# Mutational analysis of a minibinder against a Rhizophagus lipid transfer protein

The target was the phosphatidylglycerol/phosphatidylinositol transfer protein from Rhizophagus: MNILLFIFLFFTTFSSSTYIRRQALSPCVGTFPNEITTYTFTPNPIIIGQTATIHITGKATVPIENGALFNITLFHENQVFHQHSFEFCQMFVIPNGSTCPINGDYDFTINFPAESSTDDPVNTTVESDIRTQIINPDGNILSCIEGKITFHYP

The starting design was a 68-residue minibinder: PVRYSAATRRRIVEIMRRYQPSPKASDVLLRLLNGEEVSEEELEDELADLIEENEDFDYEDFKDLIFG

Computed backbone of the complex, before any changes:
């Protein structure tokens, strides 16, 4: 075995170590009546100033009612720096040609503008913790998913 | 841990939907839905911007729902 085989193995291993940080989202700790099966943002990382695509799939054992919230919390080292609630039916259901209540399996895709701000960093990539909850109008937290999400500021 | 009534929990959800509170205010409201205890001083401090920005938000009524 000569040095060229070591260089080849090192190069292939080094290329493999260059990996895309996957959107590894998993259910929150706790018990929830509904399941989120797929929750992805495209592109990855999300490019600030461009439109992203959100794809969500799951199962609604408890119906997702009209007036349900789709709540997104962004945090870092346990400090919340962004939180916003959307109306789930207005955001996902109606644009996909369906109606609330949602019962059973669901699969929705929407476009979401990732708006820029004048105070944004330049040429910077940020990894954030995300928690997303679907909350019925009666305050029942139906499902929860969390993990890492990455933004790029051009 | 505290479990608020269905009416109180519905009010919290309505506040979040209607007013789209700041991250600070939204965090305390979600903590209430999760059954966390929050002092009266902490609640007022965390909701200060919500109170100041929204004249139609009846904080005294909401405080009564939370603290009885």
């Amino acid at each position: 075995m000569n040095i060229l085989l070591f260089i080849f193995l090192f190069f292939t291993t080094f290329s493999s170590s260059t990996y895309i940080r996957r959107q590894a989202l998993s259910p929150c700790v706790g018990t929830f009546p509904n399941e989120i099966t797929t929750y992805t943002f495209t592109p990855n990382p999300i490019i600030i100033g461009q439109t992203a695509t959100i794809h969500i799939t799951g199962k609604a054992t408890v119906p997702i009612e009209n007036g349900a919230l789709f709540n997104i919390t962004l945090f870092h080292e346990n400090q919340v720096f962004h939180q916003h609630s959307f109306e789930f039916c207005q955001m996902f259901v109606i644009p996909n040609g369906s109606t609330c209540p949602i019962n059973g399996d669901y699969d929705f895709t929407i476009n979401f503008p990732a708006e820029s701000s004048t105070d944004d960093p330049v040429n910077t990539t940020v990894e954030s913790d995300i928690r997303t909850q679907i909350i019925n109008p009666d305050g029942n937290i139906l499902s929860c998913i969390e993990g890492k999400i990455t933004f790029h500021y051009p | 841990p505290v479990r608020y009534s269905a009416a109180t929990r519905r009010r919290i959800v309505e506040i979040m939907r209607r007013y789209q509170p700041s991250p600070k205010a939204s965090d305390v409201l979600l903590r209430l839905l999760n059954g966390e205890e929050v002092s009266e001083e902490e609640l007022e401090d965390e909701l200060a911007d919500l109170i100041e920005e929204n004249e139609d938000f009846d904080y005294e009524d909401f405080k009564d729902l939370i603290f009885g």

The site comprised target strands and an adjoining loop around target P137, D138 and G139. Binder helix 1 lay against this loop and target L69 and E87, while the following binder loop and helix 2 met the strand running from target H82 to S85.

All structures were computed, and every verdict on binding came from a predicted score for the interface, not a measurement. Each candidate was made from the best design so far, called the parent, and compared with it.

## R9->Y/V13->Y

In binder helix 1, R9 rested on target G139, and V13 sat against target L69 and P137. With tyrosine at both positions, predicted binding was far weaker. The candidate could not be placed on the target with confidence. The space occupied by valine may have been too small for an aromatic ring, although the two mutations were not separated.

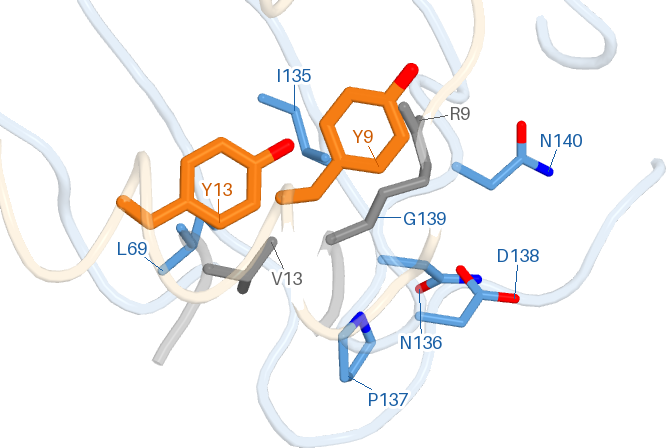
V13->Y/R9->Y near target L69, P137 and G139, with old side chains in gray, new ones in orange and target residues in blue. These views use one predicted model apiece and draw its polar contacts as dashes; only those that persist from model to model count as bonds in the text.

## R10->I/P23->Y

R10 in helix 1 packed against target D138, and P23 in helix 2 against target H82. The double mutant was inferior by the score. I10 only grazed target P137 and D138, and Y23 lay on target V80 instead. Losing a positive charge beside the aspartate, or the compact proline at the start of the helix, could each have contributed.

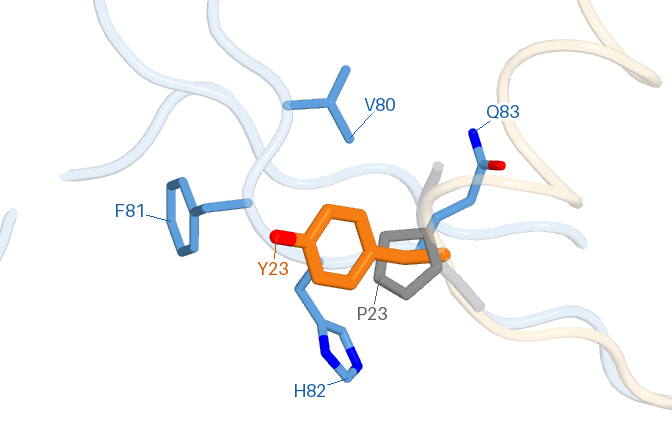
P23->Y beside target V80, F81, H82 and Q83.

## S26->Q/L30->Y

Both mutations enlarged side chains in helix 2, where S26 contacted target Q83 and L30 lightly touched target N71, T73, Q83, Q133 and I135. They were predicted to destabilize the complex severely. No reliable binding geometry emerged, possibly because the added bulk kept the helix from settling onto the strands.

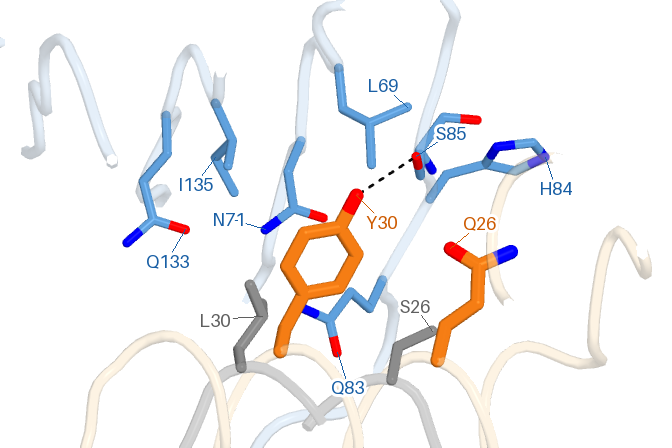
L30->Y/S26->Q with target N71, Q83, Q133 and I135.

## S26->M/D27->A

This candidate replaced two polar residues of helix 2: S26, which lay against target Q83, and D27, which brushed target V80. Predicted binding was essentially unchanged, and the parent was retained. M26 still met target Q83, A27 had no persistent partner, and binder P23 lost its packing on target H82. The aspartate's marginal contact seemed dispensable, although opposing effects might have cancelled.

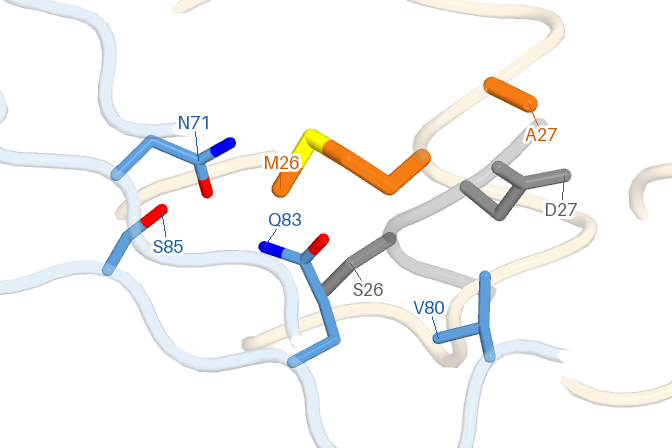
S26->M/D27->A near target N71, V80, Q83 and S85.

## Q20->T/S26->Q

Q20, in the loop after helix 1, packed on target H84 and hydrogen-bonded to it and to the backbone of target S85. S26 rested on target Q83. Mutating both gave weaker predicted binding. T20 kept the packing but neither hydrogen bond, while Q26 stayed on target Q83 and formed hydrogen bonds to target N71 and S85. Threonine was probably too short to reach glutamine's partners, and the new bonds apparently did not compensate.

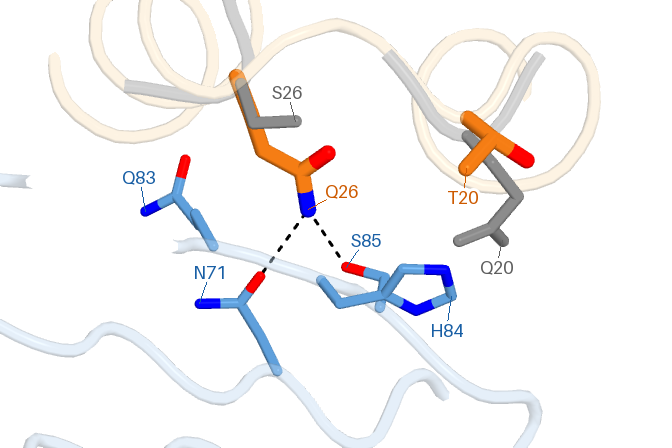
S26->Q/Q20->T alongside target N71, Q83, H84 and S85.

## M16->L/V38->I

M16 in helix 1 contacted target L69, whereas the binder loop residue V38 had no stable target contact. The pair of mutations was predicted to stabilize the complex, and the candidate became the parent. L16 remained on target L69 and I38 stayed out of contact, so their partners did not explain the gain. Leucine, being less flexible than methionine, may have offered a better-ordered hydrophobic surface, but an indirect effect of I38 was also possible.

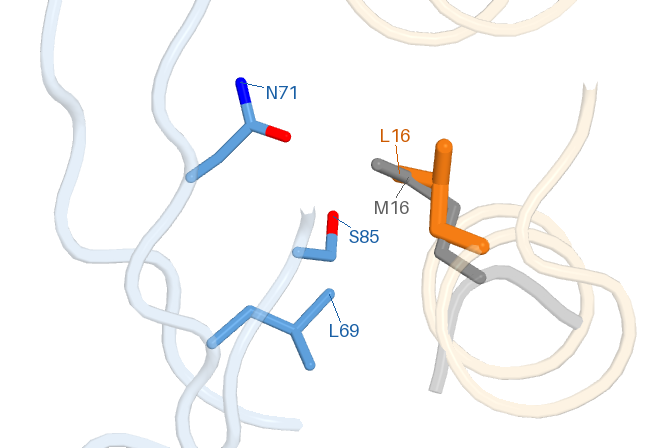
M16->L with target L69, N71 and S85.

## R9->S/V13->M

In the new parent, R9 only skimmed target D138 and G139, while V13 packed against target L69 and P137. Shortening the first and lengthening the second produced a candidate far inferior by the score. S9 kept the same faint contacts, and M13 extended its reach to target I135 and G139. Binder N34 gained packing on target I141, but L16 left target L69, and Q20 lost its packing and backbone hydrogen bond with target S85. The methionine may have wedged neighbouring parts of the interface apart.

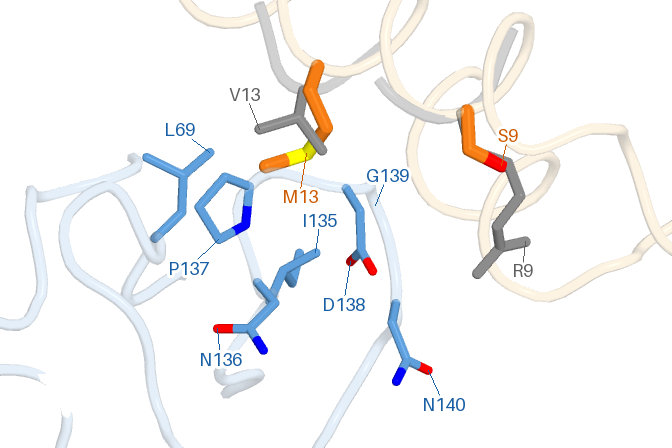
V13->M/R9->S near target L69, I135, P137, D138 and G139.

## R9->W/L30->V

R9 lay at the fringe of target D138 and G139, and L30 in this parent packed on target N71. Predicted binding became much weaker with the two mutations, and the binder had no dependable modelled position. A bulky tryptophan could have crowded the target loop, or valine could have fallen short of the strand.

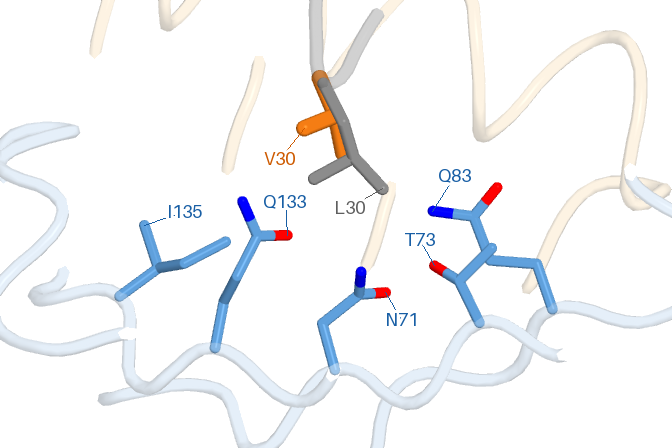
L30->V facing target N71, T73, Q83, Q133 and I135.

## L30->F/L33->M

Two leucines of helix 2 were exchanged: L30, on target N71, and L33, on target I135, G139 and I141. The changes were predicted to destabilize the complex greatly. F30 packed on target N71, Q133 and I135, while M33 kept target I135 and G139 but lost target I141. Both positions remained hydrophobic, which suggested that shape mattered at one or both.

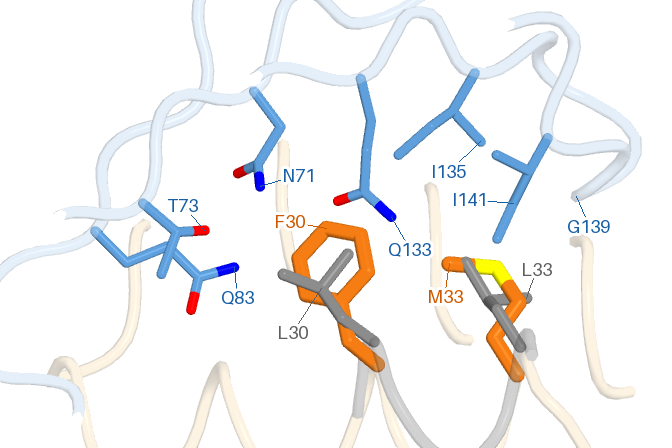
L30->F/L33->M with target N71, Q133, I135, G139 and I141.

## P1->Q/N34->Q

P1, at the binder's N terminus, had no lasting contact with the target, and N34 in helix 2 just reached target I141. With glutamine at both positions the candidate was superior by the score, and both mutations were carried forward. Q1 remained free of the target, whereas Q34 packed on target I141. Its extra methylene plausibly closed a small gap, although the gain could not be assigned to either mutation.

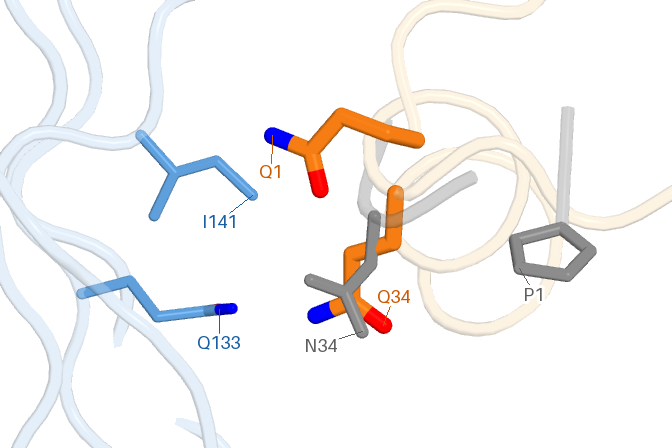
N34->Q/P1->Q, shown with target Q133 and I141.

## L32->M

L32 belonged to helix 2 but made no consistent contact with the target. Methionine at this position gave stronger predicted binding, and the candidate became the next parent. M32 did not engage the target either, so the contacts offered no explanation. An effect on the binder's own packing was one possibility.

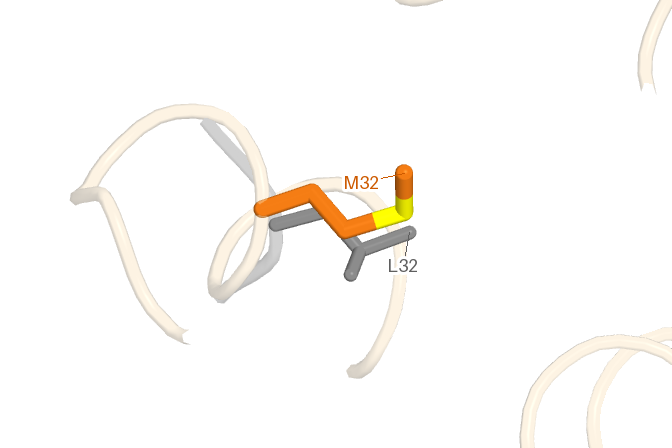
L32->M, with no target residue near enough to be drawn.

## Q34->N

This mutation restored the original asparagine in place of Q34, which packed on target I141. The candidate was comparable to the parent by the score, and Q34 was kept. N34 made only a glancing contact with target I141, while binder R9 gained a hydrogen bond to the backbone of target D138. Either the glutamine's packing was worth little or the new bond offset its loss, leaving the source of the earlier P1->Q/N34->Q gain uncertain.

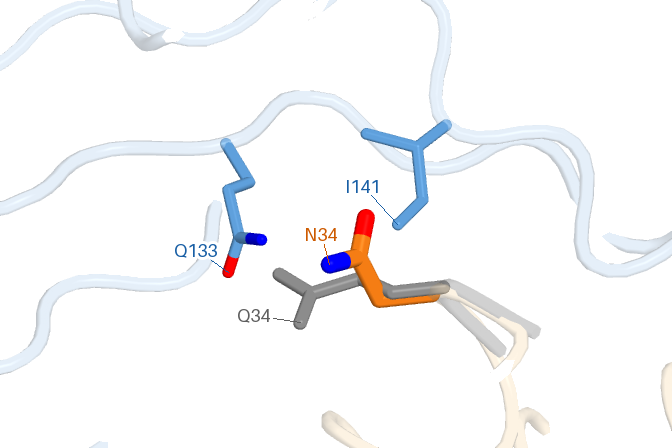
Q34->N beside target Q133 and I141.

## S26->M

In this parent, S26 both packed on target Q83 and hydrogen-bonded to it. Predicted binding was weaker with methionine. M26 preserved the packing without the hydrogen bond, and binder L30 lost its packing on target N71. The same mutation had been tolerated alongside D27->A in the starting design, where S26 lacked that bond and L30 touched the target only lightly. Its cost may therefore have depended on the contacts available to lose, or on the residue at position 27.

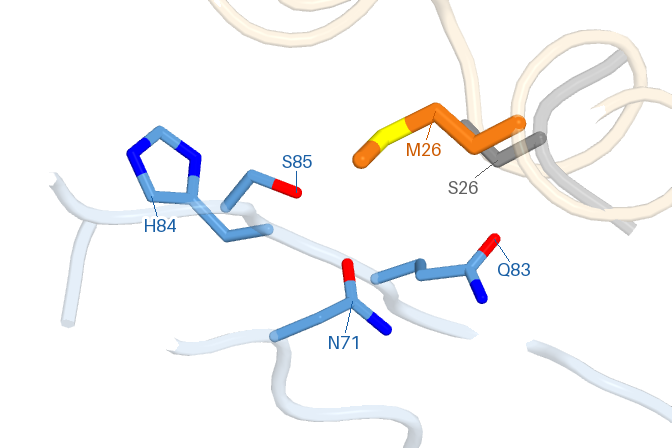
S26->M next to target N71, Q83, H84 and S85.

## R10->D/Q20->H

R10 lay against target D138, while Q20 packed on target H84 and S85 and hydrogen-bonded to both. Replacing them was predicted to destabilize the complex. D10 scarcely reached target P137 and D138, and H20 retained only the packing on target H84. Repulsion between the two aspartates was a likely factor, and histidine, like threonine before it, failed to reproduce the glutamine's hydrogen bonds.

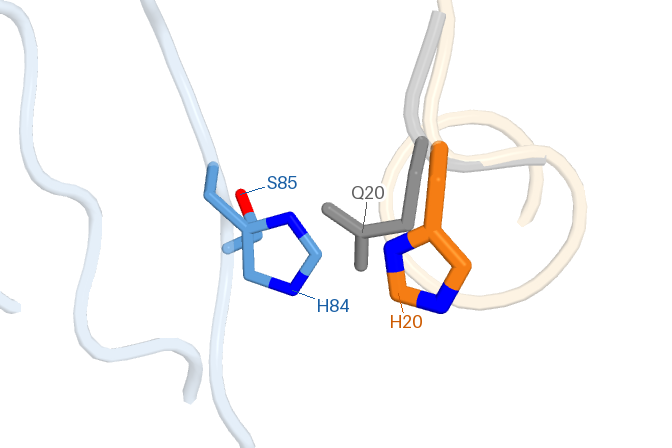
Q20->H with target H84 and S85.

## L16->K/L33->A

L16 in helix 1 contacted target L69, and L33 in helix 2 covered target I135, G139 and I141. By the score, the candidate was greatly inferior to its parent. K16 stayed on target L69 and added hydrogen bonds to target N71, Q83 and S85, but A33 lost steady contact and binder L30 no longer packed on target N71. The new bonds probably could not repay the lost hydrophobic packing or the cost of partly burying a charge.

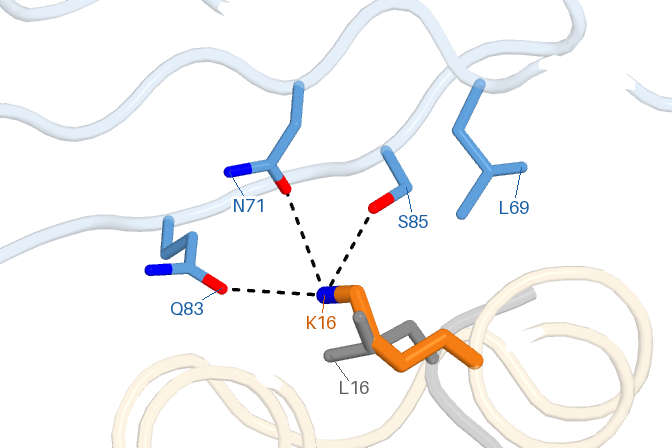
L16->K among target L69, N71, Q83 and S85.

## L30->I

L30, which rested on target N71, was replaced by its isomer. Predicted binding stayed about level, and the parent kept its leucine. I30 made only light contacts with target N71, Q133, I135 and I141. Firm packing on target N71 thus appeared unnecessary when the side chain remained aliphatic and of the same size.

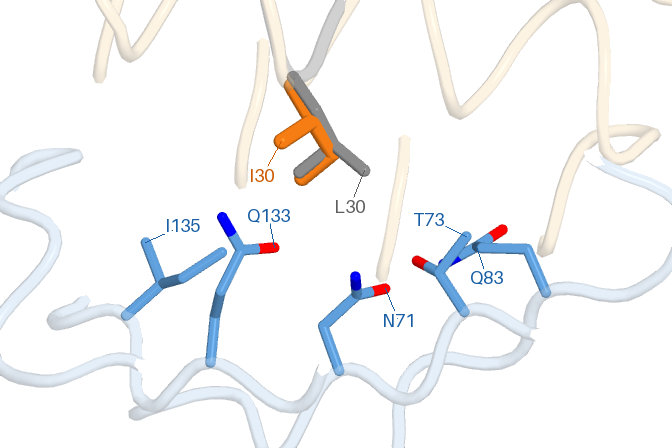
L30->I opposite target N71, T73, Q83, Q133 and I135.

## Q20->S/L30->F

Q20 supplied packing and hydrogen bonds to target H84 and S85, and L30 met target N71. Together, the mutations left predicted binding far weaker. S20 hardly touched the glutamine's former partners. F30 again spread across target N71, Q133 and I135, while binder L33 lost its packing on target I135. Serine was presumably too short, and the ring may have displaced L33, but their separate costs were unresolved.

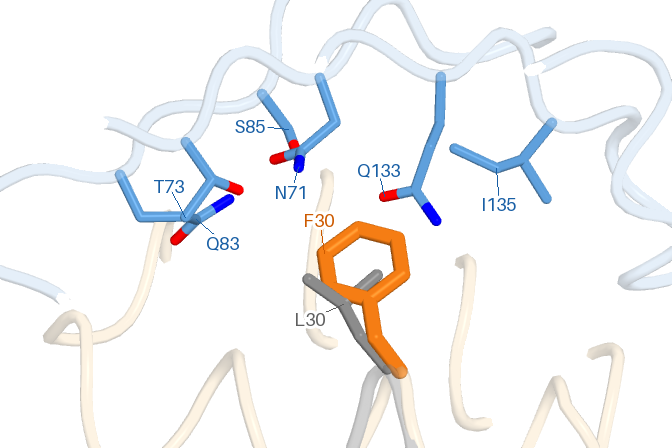
L30->F near target N71, Q83, Q133 and I135.

## V13->M

V13, seated against target L69 and P137, was mutated alone. The change was predicted to destabilize the complex sharply. M13 added packing on target I135 and G139, binder R9 hydrogen-bonded to the backbone of target D138, and binder R17 formed a salt bridge with target E87. However, L16 again lost target L69, as it had with R9->S/V13->M. Methionine was sufficient for a large loss despite the added contacts, probably because its length disrupted the close fit of helix 1.

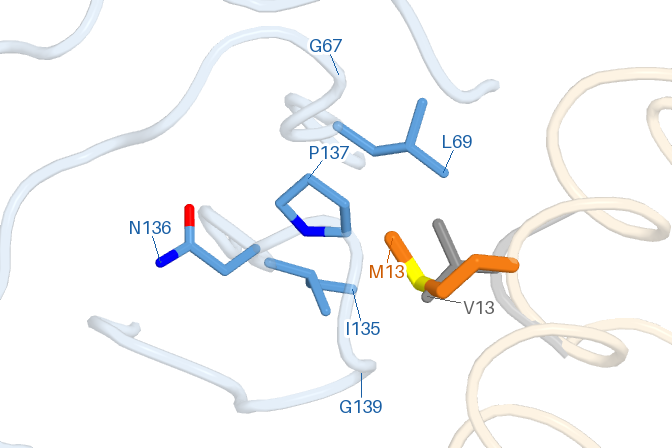
V13->M with target G67, L69, I135, P137 and G139.

## The final design and the target's preferences

The best design was the candidate that introduced L32->M: QVRYSAATRRRIVEILRRYQPSPKASDVLLRMLQGEEISEEELEDELADLIEENEDFDYEDFKDLIFG

It carried P1->Q/M16->L/L32->M/N34->Q/V38->I. Its predicted binding was far stronger than that of the starting design, and its interface was modelled with confidence. Only L32->M was shown to help on its own, and Q1, M32 and I38 had no steady target contact.

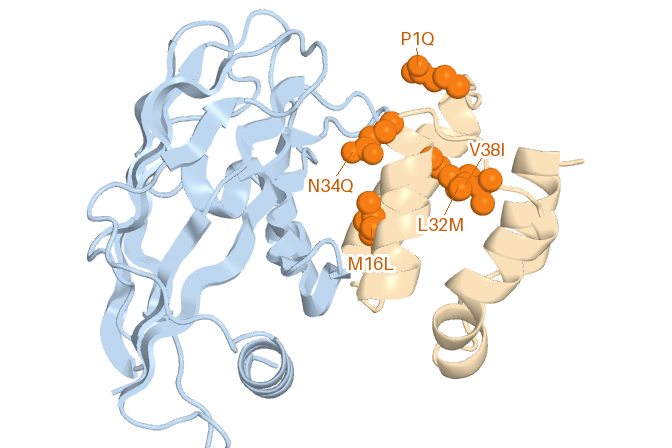
The whole final complex, with the target in pale blue, the binder in pale orange and side chains that differ from the start as orange spheres.

The predictions favored compact aliphatic side chains over the target's hydrophobic residues: valine at binder position 13 against target L69 and P137, leucine at 16 against target L69, and leucine at 33 against target I135, G139 and I141. Position 30, near target N71, accepted leucine or isoleucine. Along the polar strand, they favored glutamine at 20, long enough to hydrogen-bond to target H84 and the backbone of target S85, and a small serine at 26 bonded to target Q83. The rim was completed by binder R10 on target D138, R17 on target G67, L69 and E87, and P23 on target V80 to H82. Either glutamine or asparagine served at 34, beside target I141.

The predictions disfavored methionine at 13 and, in the refined interface, at 26. Evidence from paired mutations also argued against aromatic rings at 9, 13, 23 or 30, and against replacing R10, Q20 or L33. Overall, they favored preserving the close fit of both helices over adding contacts with larger side chains.